Nanobody designs against a Bacillus response regulator

A phenylalanine on a helix marked this site on a response regulator from the Bacillus cereus group, with a second phenylalanine one turn away and proline-bearing loops nearby. No experiments were done: every structure and binding outcome here was computed.

Target, possibly a single domain: MQKVVLGMKYEPFYKFFLDHFQGDFDICETNINKFEDVNTYVSQYKPEVLIFAEQFLEFEDEDNKDEKIIELIKSLSKNIRVCYMCIRNIDDPFFDQLKELGITDIFYTPEIDMNRIKQQLKKRANKDNVVFYGTTEPIK

Starting nanobody: QVQLVETGGGLVQPGGSLRLSCTASGFTVSSYAMTWYRQAPGKQRELVAVILGSDGDTNYTDSVRGRFTISRDNTKNMVYLQMNSLKPEDTAVYYCNVLKNDSWGQGTQVTVSS

The predicted pose of the binder on its target:
Amino acid sequence: MQKVVLGMKYEPFYKFFLDHFQGDFDICETNINKFEDVNTYVSQYKPEVLIFAEQFLEFEDEDNKDEKIIELIKSLSKNIRVCYMCIRNIDDPFFDQLKELGITDIFYTPEIDMNRIKQQLKKRANKDNVVFYGTTEPIK
Amino acid sequence: QVQLVETGGGLVQPGGSLRLSCTASGFTVSSYAMTWYRQAPGKQRELVAVILGSDGDTNYTDSVRGRFTISRDNTKNMVYLQMNSLKPEDTAVYYCNVLKNDSWGQGTQVTVSS
């Protein structure tokens, strides 16, 4: 089973991943509150997958959030698959920067569809499997 | 414009029950993860319950698990929080929201006191 670090606050979303991913993935135990803690756990566990959810984390520097996320992704081992979760408009230019870094697994909606995330991560990461999942009803 | 209006709060005795309602407009509740938060005096707002849009799966913070139930009515575009076995520690202003940090209603006050 692939080892997963959840880059998000523990309650209540960690348990959704445990409930839906059990048997397919090995979810590492984490105690993350701030974005700045994510790399510590990635360095400790050396996972195959990082599920990063910006909407479930506190950032020390909100004004430079996008730059800090890019710096994190650039610092990760190339073997780590990043699944990025956010609540952004479909036309946010930040997504172009993520695509240039080779991020293939982007969920940009406030809807959290655990089965779709699981099925996406069971497929091999490559640019032929790029997923850009979202809703047609933007919030704000 | 996204709007969220919370109702159903009140004064209850310990062990009592309340049902909170959230009327949503400007978006479809079944399309998103919907949440209830609460904020007690002098404390930070905390997430209490979540219902997922895709499959209606629910989860709760440990302090309310087994006592509170989040649900929704897609035909009325409403979300509910059934609160049973209330404790003084549950006293707070309760807010519903979609997982987006910039649209809060006025909330509804729940007071549990003997």
């Amino acid at each position: 089973m692939q080892k997963v670090v959840l880059g998000m606050k523990y309650e209540p979303f960690y348990k959704f991943f445990l409930d839906h991913f059990q048997g397919d993935f090995d979810i590492c135990e984490t105690n993350i509150n701030k974005f700045e803690d994510v790399n510590t756990y990635v360095s400790q566990y050396k996972p195959e997958v990082l599920i990063f959810a910006e909407q479930f984390l506190e950032f020390e520097d909100e004004d430079n959030k996008d730059e800090k996320i890019i710096e994190l992704i650039k610092s990760l081992s190339k073997n780590i698959r990043v699944c990025y979760m956010c609540i952004r408009n479909i036309d946010d230019p930040f997504f172009d920067q993520l695509k240039e870094l080779g991020i293939t697994d982007i969920f940009y909606t406030p809807e959290i569809d655990m089965n779709r995330i699981k099925q996406q991560l069971k497929k091999r990461a490559n640019k032929d499997n790029v997923v850009f999942y979202g809703t047609t009803e933007p919030i704000k | 414009q996204v709007q969220l209006v919370e109702t159903g709060g009140g004064l209850v005795q310990p062990g009592g029950s309340l049902r909170l309602s959230c009327t949503a407009s400007g978006f479809t509740v079944s399309s998103y993860a919907m949440t209830w938060y609460r904020q007690a005096p002098g404390k930070q707002r905390e997430l209490v319950a979540v219902i997922l849009g895709s499959d209606g799966d629910t989860n709760y913070t440990d302090s309310v698990r087994g006592r509170f139930t989040i649900s929704r009515d897609n035909t009325k575009n409403m979300v509910y929080l059934q609160m049973n076995s209330l404790k003084p520690e549950d006293t707070a202003v309760y807010y519903c929201n979609v997982l987006k940090n910039d649209s809060w209603g006025q909330g509804t006050q729940v007071t549990v006191s003997s």

Numbering is sequential along each chain, rather than by an antibody scheme. Initially, the binder's CDR2 lay over the target's helical F16, while CDR1 met the P110 loop and CDR3 reached F56 and I87. Each swap changed a binder residue, and each mutant was compared with the baseline, the best design so far.

1. With S31E/A33V/L52Y, predicted affinity fell. The mutant had no reliable placement on the target. In CDR1, S31 had grazed target E111 and A33 had shared a backbone hydrogen bond with P110; in CDR2, L52 had rested on F16 and I112. Charge repulsion or a bulky tyrosine might have been responsible, but the swaps could not be separated.

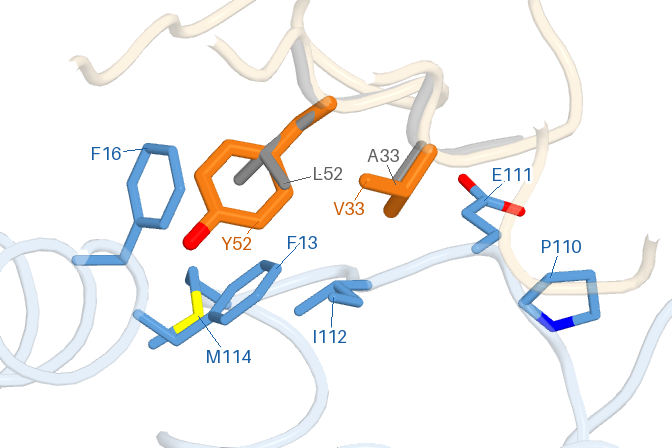
L52Y and A33V, overlaid on the earlier pose near target F13, F16 and P110, with old side chains gray, new ones orange and target residues blue. These views use one predicted model apiece and draw its polar contacts as dashes; some don't hold up in repeat predictions, and the text doesn't count them.

2. T58N/N59S/L99R weakened the modelled interaction and left the pose uncertain. In CDR2, T58 had skimmed target F16, while N59 lay against it and hydrogen-bonded to the P12 backbone. CDR3's L99 had sat among F13, F56, I87 and I112, oily surroundings that may have suited arginine poorly.

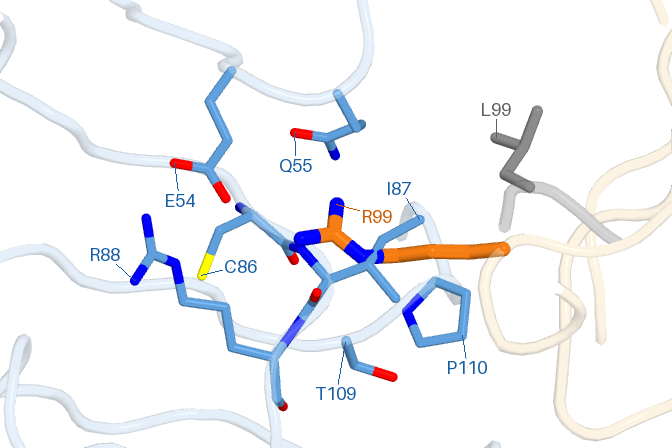
L99R, overlaid on the earlier pose near target Q55, I87 and P110.

3. Predicted affinity dropped with D57V/N59Q. No dependable pose emerged. Both original CDR2 residues had leaned on target F16. Glutamine kept the amide of N59 but on a longer arm, possibly misplacing its hydrogen bond, although valine could equally have been the cause.

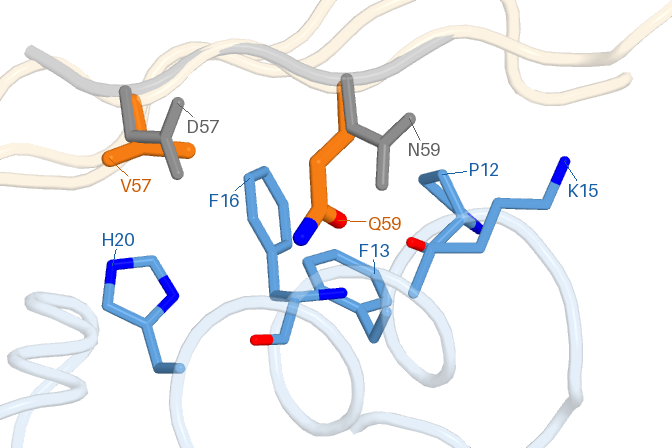
N59Q and D57V, overlaid on the earlier pose near target P12, K15 and F16.

4. A33D/L52G/D102W gave a weaker modelled interaction. Its placement was unresolved. Aspartate brought charge toward the target's P110 loop, and glycine removed the side chain that had covered F16 and I112; either could have hurt. CDR3's D102 had made no lasting target contact.

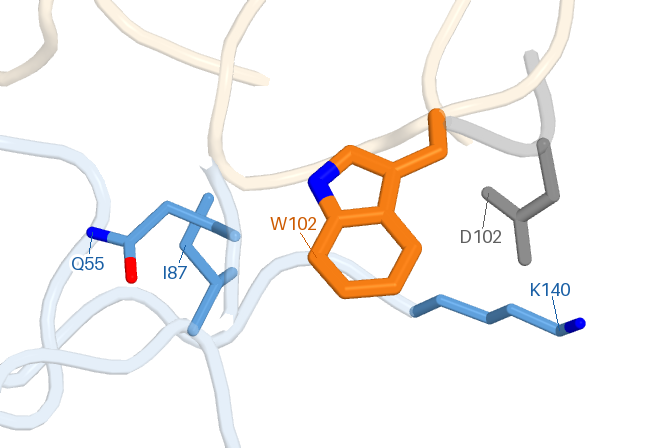
D102W, overlaid on the earlier pose near target Q55, I87 and K140.

5. N59H alone lowered predicted affinity. The binder no longer settled convincingly. Asparagine had both lain against target F16 and bonded to the P12 backbone, and this isolated swap suggested that the fit depended on its particular size and hydrogen-bonding geometry.

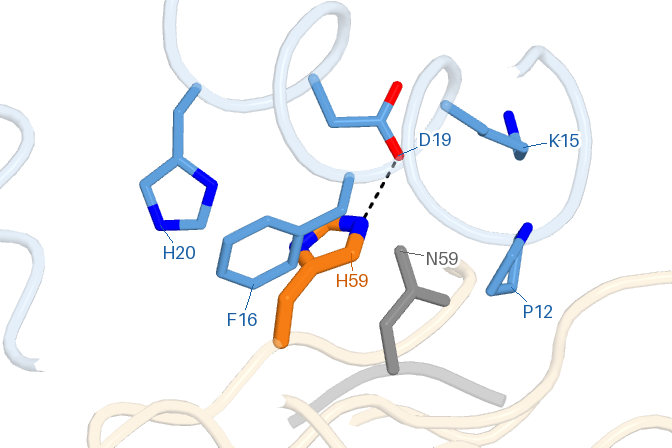
N59H beside target P12, K15 and F16.

6. Under L52R, the modelled interaction got weaker. Again there was no trustworthy pose. Leucine had offered a compact, branched hydrocarbon to target F16 and I112, a fit that long, charged arginine presumably could not reproduce.

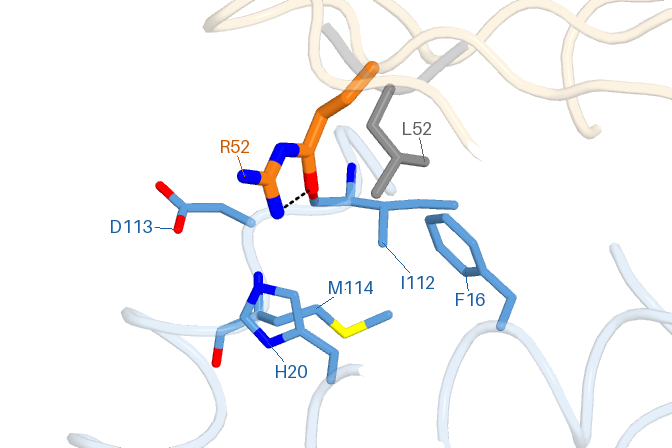
L52R beside target F16, I112 and M114.

7. With A33V, predicted affinity rose, and this mutant became the baseline. Where alanine had contributed a backbone hydrogen bond, valine nestled against target F13, E111 and I112, probably filling spare room with its added methyl groups. Framework L47 gained target Y10, while L99 lost F13 and I112. The trouble in mutant 1 therefore seemed to involve its other swaps.

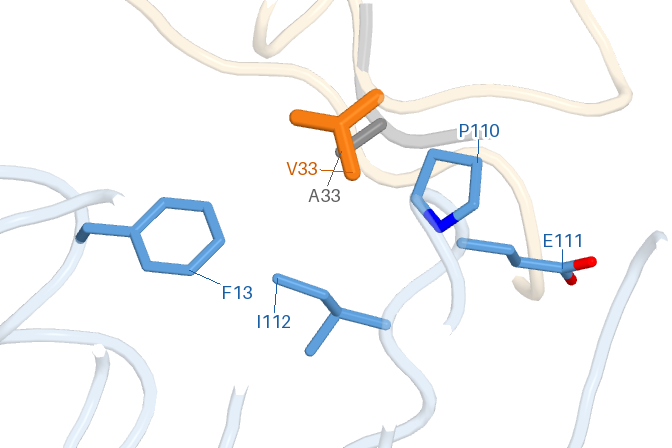
A33V among target F13, P110, E111 and I112.

8. V50W/L52Q/S54N made the modelled interaction far weaker. No credible pose remained. These CDR2 positions had formed a continuous surface: V50 on target F13 and F16, L52 on F16, and S54 against E111 and D113, hydrogen-bonding to E111 and the I112 backbone. Tryptophan may have crowded the rings, while glutamine made their cover more polar.

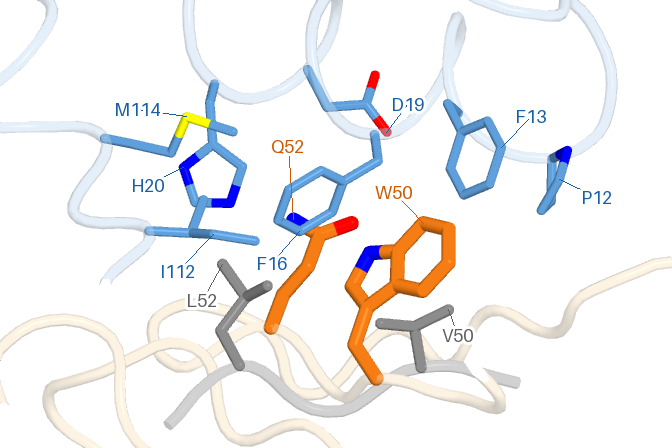
V50W and L52Q near target F13, F16 and I112.

9. Predicted affinity fell steeply with L52N/S54N/T58L. The pose was again uncertain. The mutant gave up leucine over target F16, altered the serine bonded to the E111–I112 stretch, and enlarged a residue that had only brushed F16. Losing L52 was a plausible cause, given mutant 6, but was not isolated here.

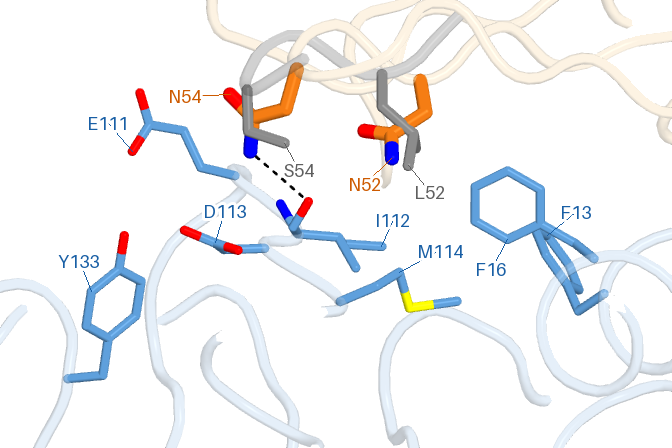
S54N and L52N near target F16, E111 and D113.

10. T58S/L99W reduced predicted affinity. Serine grazed target F16 much as threonine had. Tryptophan kept leucine's contacts with F56 and I87 and added Q55, P110 and I112, but binder S54 lost its backbone hydrogen bond to E111. The large ring may have nudged the binder out of position; touching more residues did not ensure a better fit.

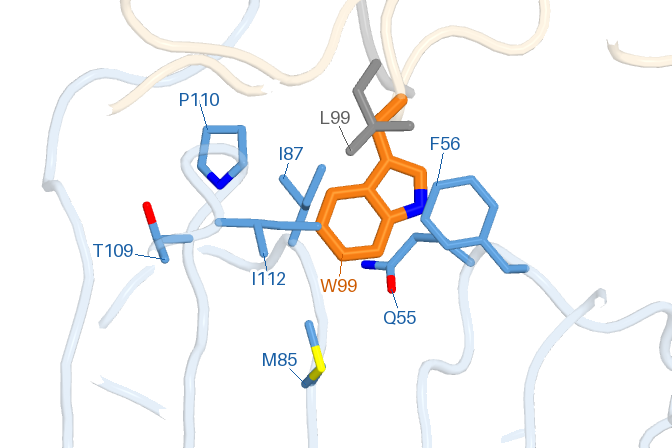
L99W among target Q55, F56, I87 and P110.

11. The modelled interaction weakened with Y32F/S54K. In CDR1, phenylalanine kept tyrosine's contacts with target P110 and I139 and added E137. Lysine still touched E111 but lost serine's hydrogen bonds and approached target R116, a possible source of repulsion. Binder T28 gained a hydrogen bond to E137, while framework L47 lost Y10 and T61 lost its bond to E11.

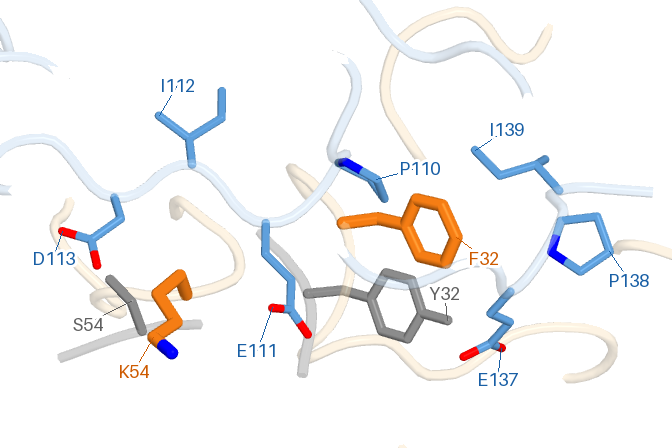
S54K and Y32F near target P110, E111, D113 and I139.

12. Y32L/N101R strengthened the modelled interaction, and both swaps were carried forward. Leucine met target E111 in place of tyrosine's P110 and I139. Binder V33 gained P110 and L99 gained T109, although S54 lost its hold on E111. CDR3 position 101 had no persistent contact before or after. The smaller residue at 32 may have let the loops settle closer, but neither swap was tested alone.

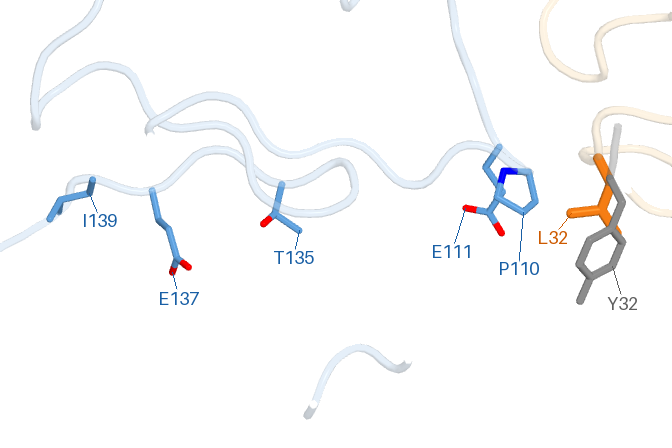
Y32L near target P110, E111 and I139.

13. Predicted affinity rose with S31R/T58A/L99I, which became the baseline. Arginine only brushed target P110 and E111, and alanine F16, like their predecessors. Isoleucine kept the contacts leucine by then had with F13, F56, T109 and P110. Framework D62 was no longer close to like-charged target E11, but otherwise the contacts did little to explain the gain.

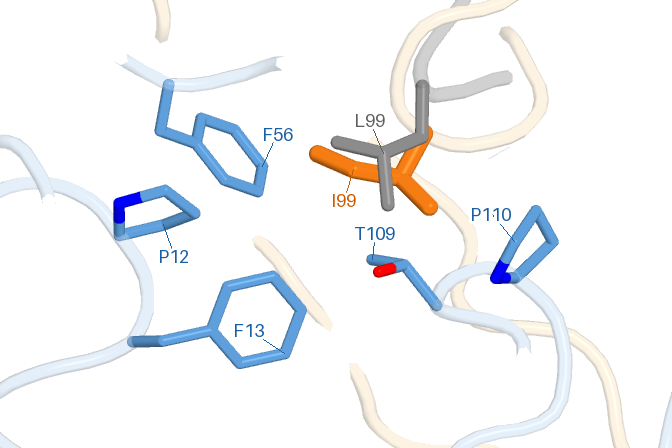
L99I among target F13, F56, T109 and P110.

14. D57S/K100G/D102K produced a stronger modelled interaction and was kept. D57 had leaned on target F16 near negatively charged D19; serine lightly touched F16 and H20 without that repulsion. In CDR3, glycine gave up lysine's contacts with Q55 and F56, including a hydrogen bond to the Q55 backbone, and only skimmed I87. Position 102 stayed clear of the target. Relief of repulsion was a plausible, unisolated explanation.

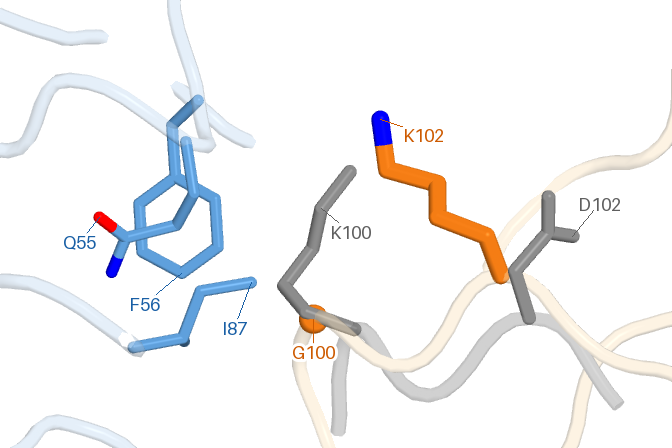
K100G and D102K near target Q55, F56 and I87.

15. R31K left predicted affinity about the same, so the baseline stood. Arginine by now formed a salt bridge with target E111, whereas lysine merely grazed P110 and E111. That bridge apparently contributed little.

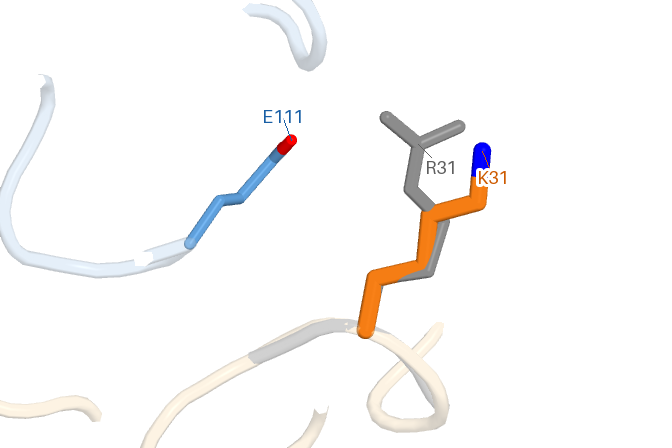
R31K beside target E111.

16. With D55M/A58L/N59I, the modelled interaction became much weaker. No reliable placement survived. In this baseline, CDR2's D55 hydrogen-bonded to target H20, A58 brushed F16, and N59 lay against K15 and F16 while bonding to D19. The hydrophobic replacements could not make those side-chain hydrogen bonds, a likely cost on this polar rim.

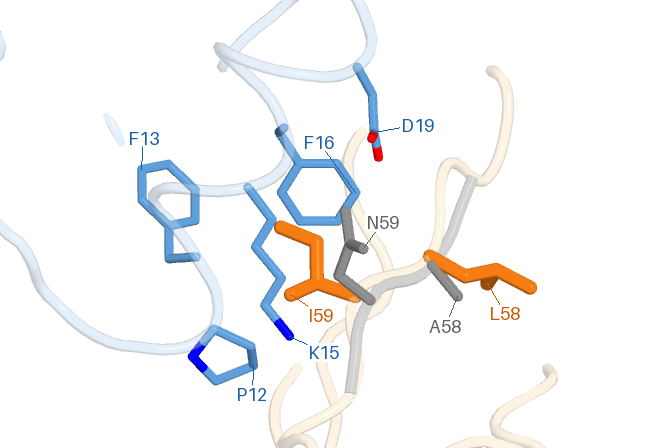
N59I and A58L, overlaid on the earlier pose near target K15, F16 and D19.

17. Predicted affinity was essentially unchanged by S54Y, which was not kept. Serine had touched target D113, and tyrosine spread across E111, I112 and D113. The position could evidently accommodate a ring, but the added contact brought no clear benefit.

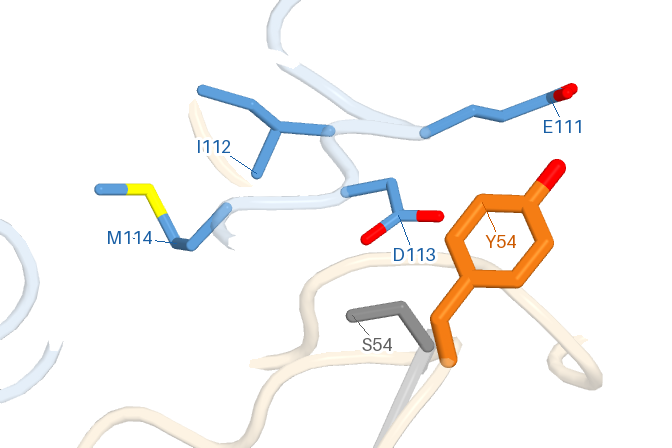
S54Y beside target E111, I112 and D113.

The best design overall was mutant 14, carrying S31R/Y32L/A33V/D57S/T58A/L99I/K100G/N101R/D102K. Its interface was confidently modelled, and its predicted affinity was far above that of the start.

Final nanobody: QVQLVETGGGLVQPGGSLRLSCTASGFTVSRLVMTWYRQAPGKQRELVAVILGSDGSANYTDSVRGRFTISRDNTKNMVYLQMNSLKPEDTAVYYCNVIGRKSWGQGTQVTVSS

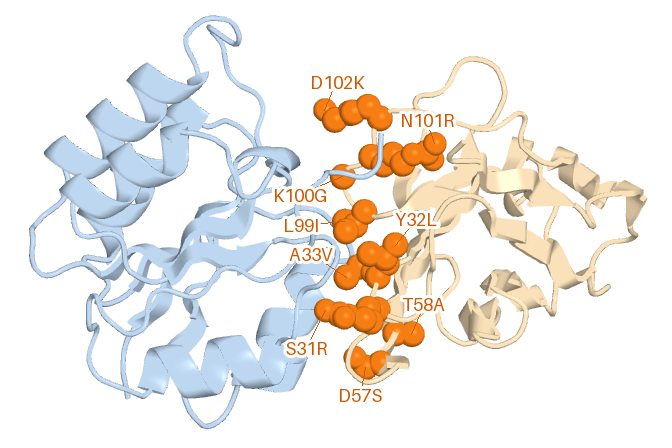
The final complex, with the target pale blue, the binder pale orange and side chains changed from the start as orange spheres.

For this target, the predictions favored medium-sized aliphatic side chains at the center of the interface: binder V50 and L52 over target F16, V33 against F13 and P110, L32 along P110, E111 and I139, and I99 among Y10, F56, T109 and P110. Of these, only V33 was shown to help as a single swap.

At the rim, they favored retaining polar partners, with binder N59 bonded to target D19 and D55 to H20. Framework residues also took part, Y37 and L47 meeting target Y10 and D62 pairing with K15, while CDR3's R101 reached K140. Small residues at binder positions 57 and 58 accompanied gains, whereas position 31 tolerated arginine or lysine, and 54 serine or tyrosine.

The predictions argued most consistently against replacing binder L52 or N59, since every mutant that did so lost its reliable pose. With less certainty, because the swaps came in groups, they disfavored tryptophan at 50 or 99, charge at 33 or 99, leucine at 58, and lysine at 54 near target R116.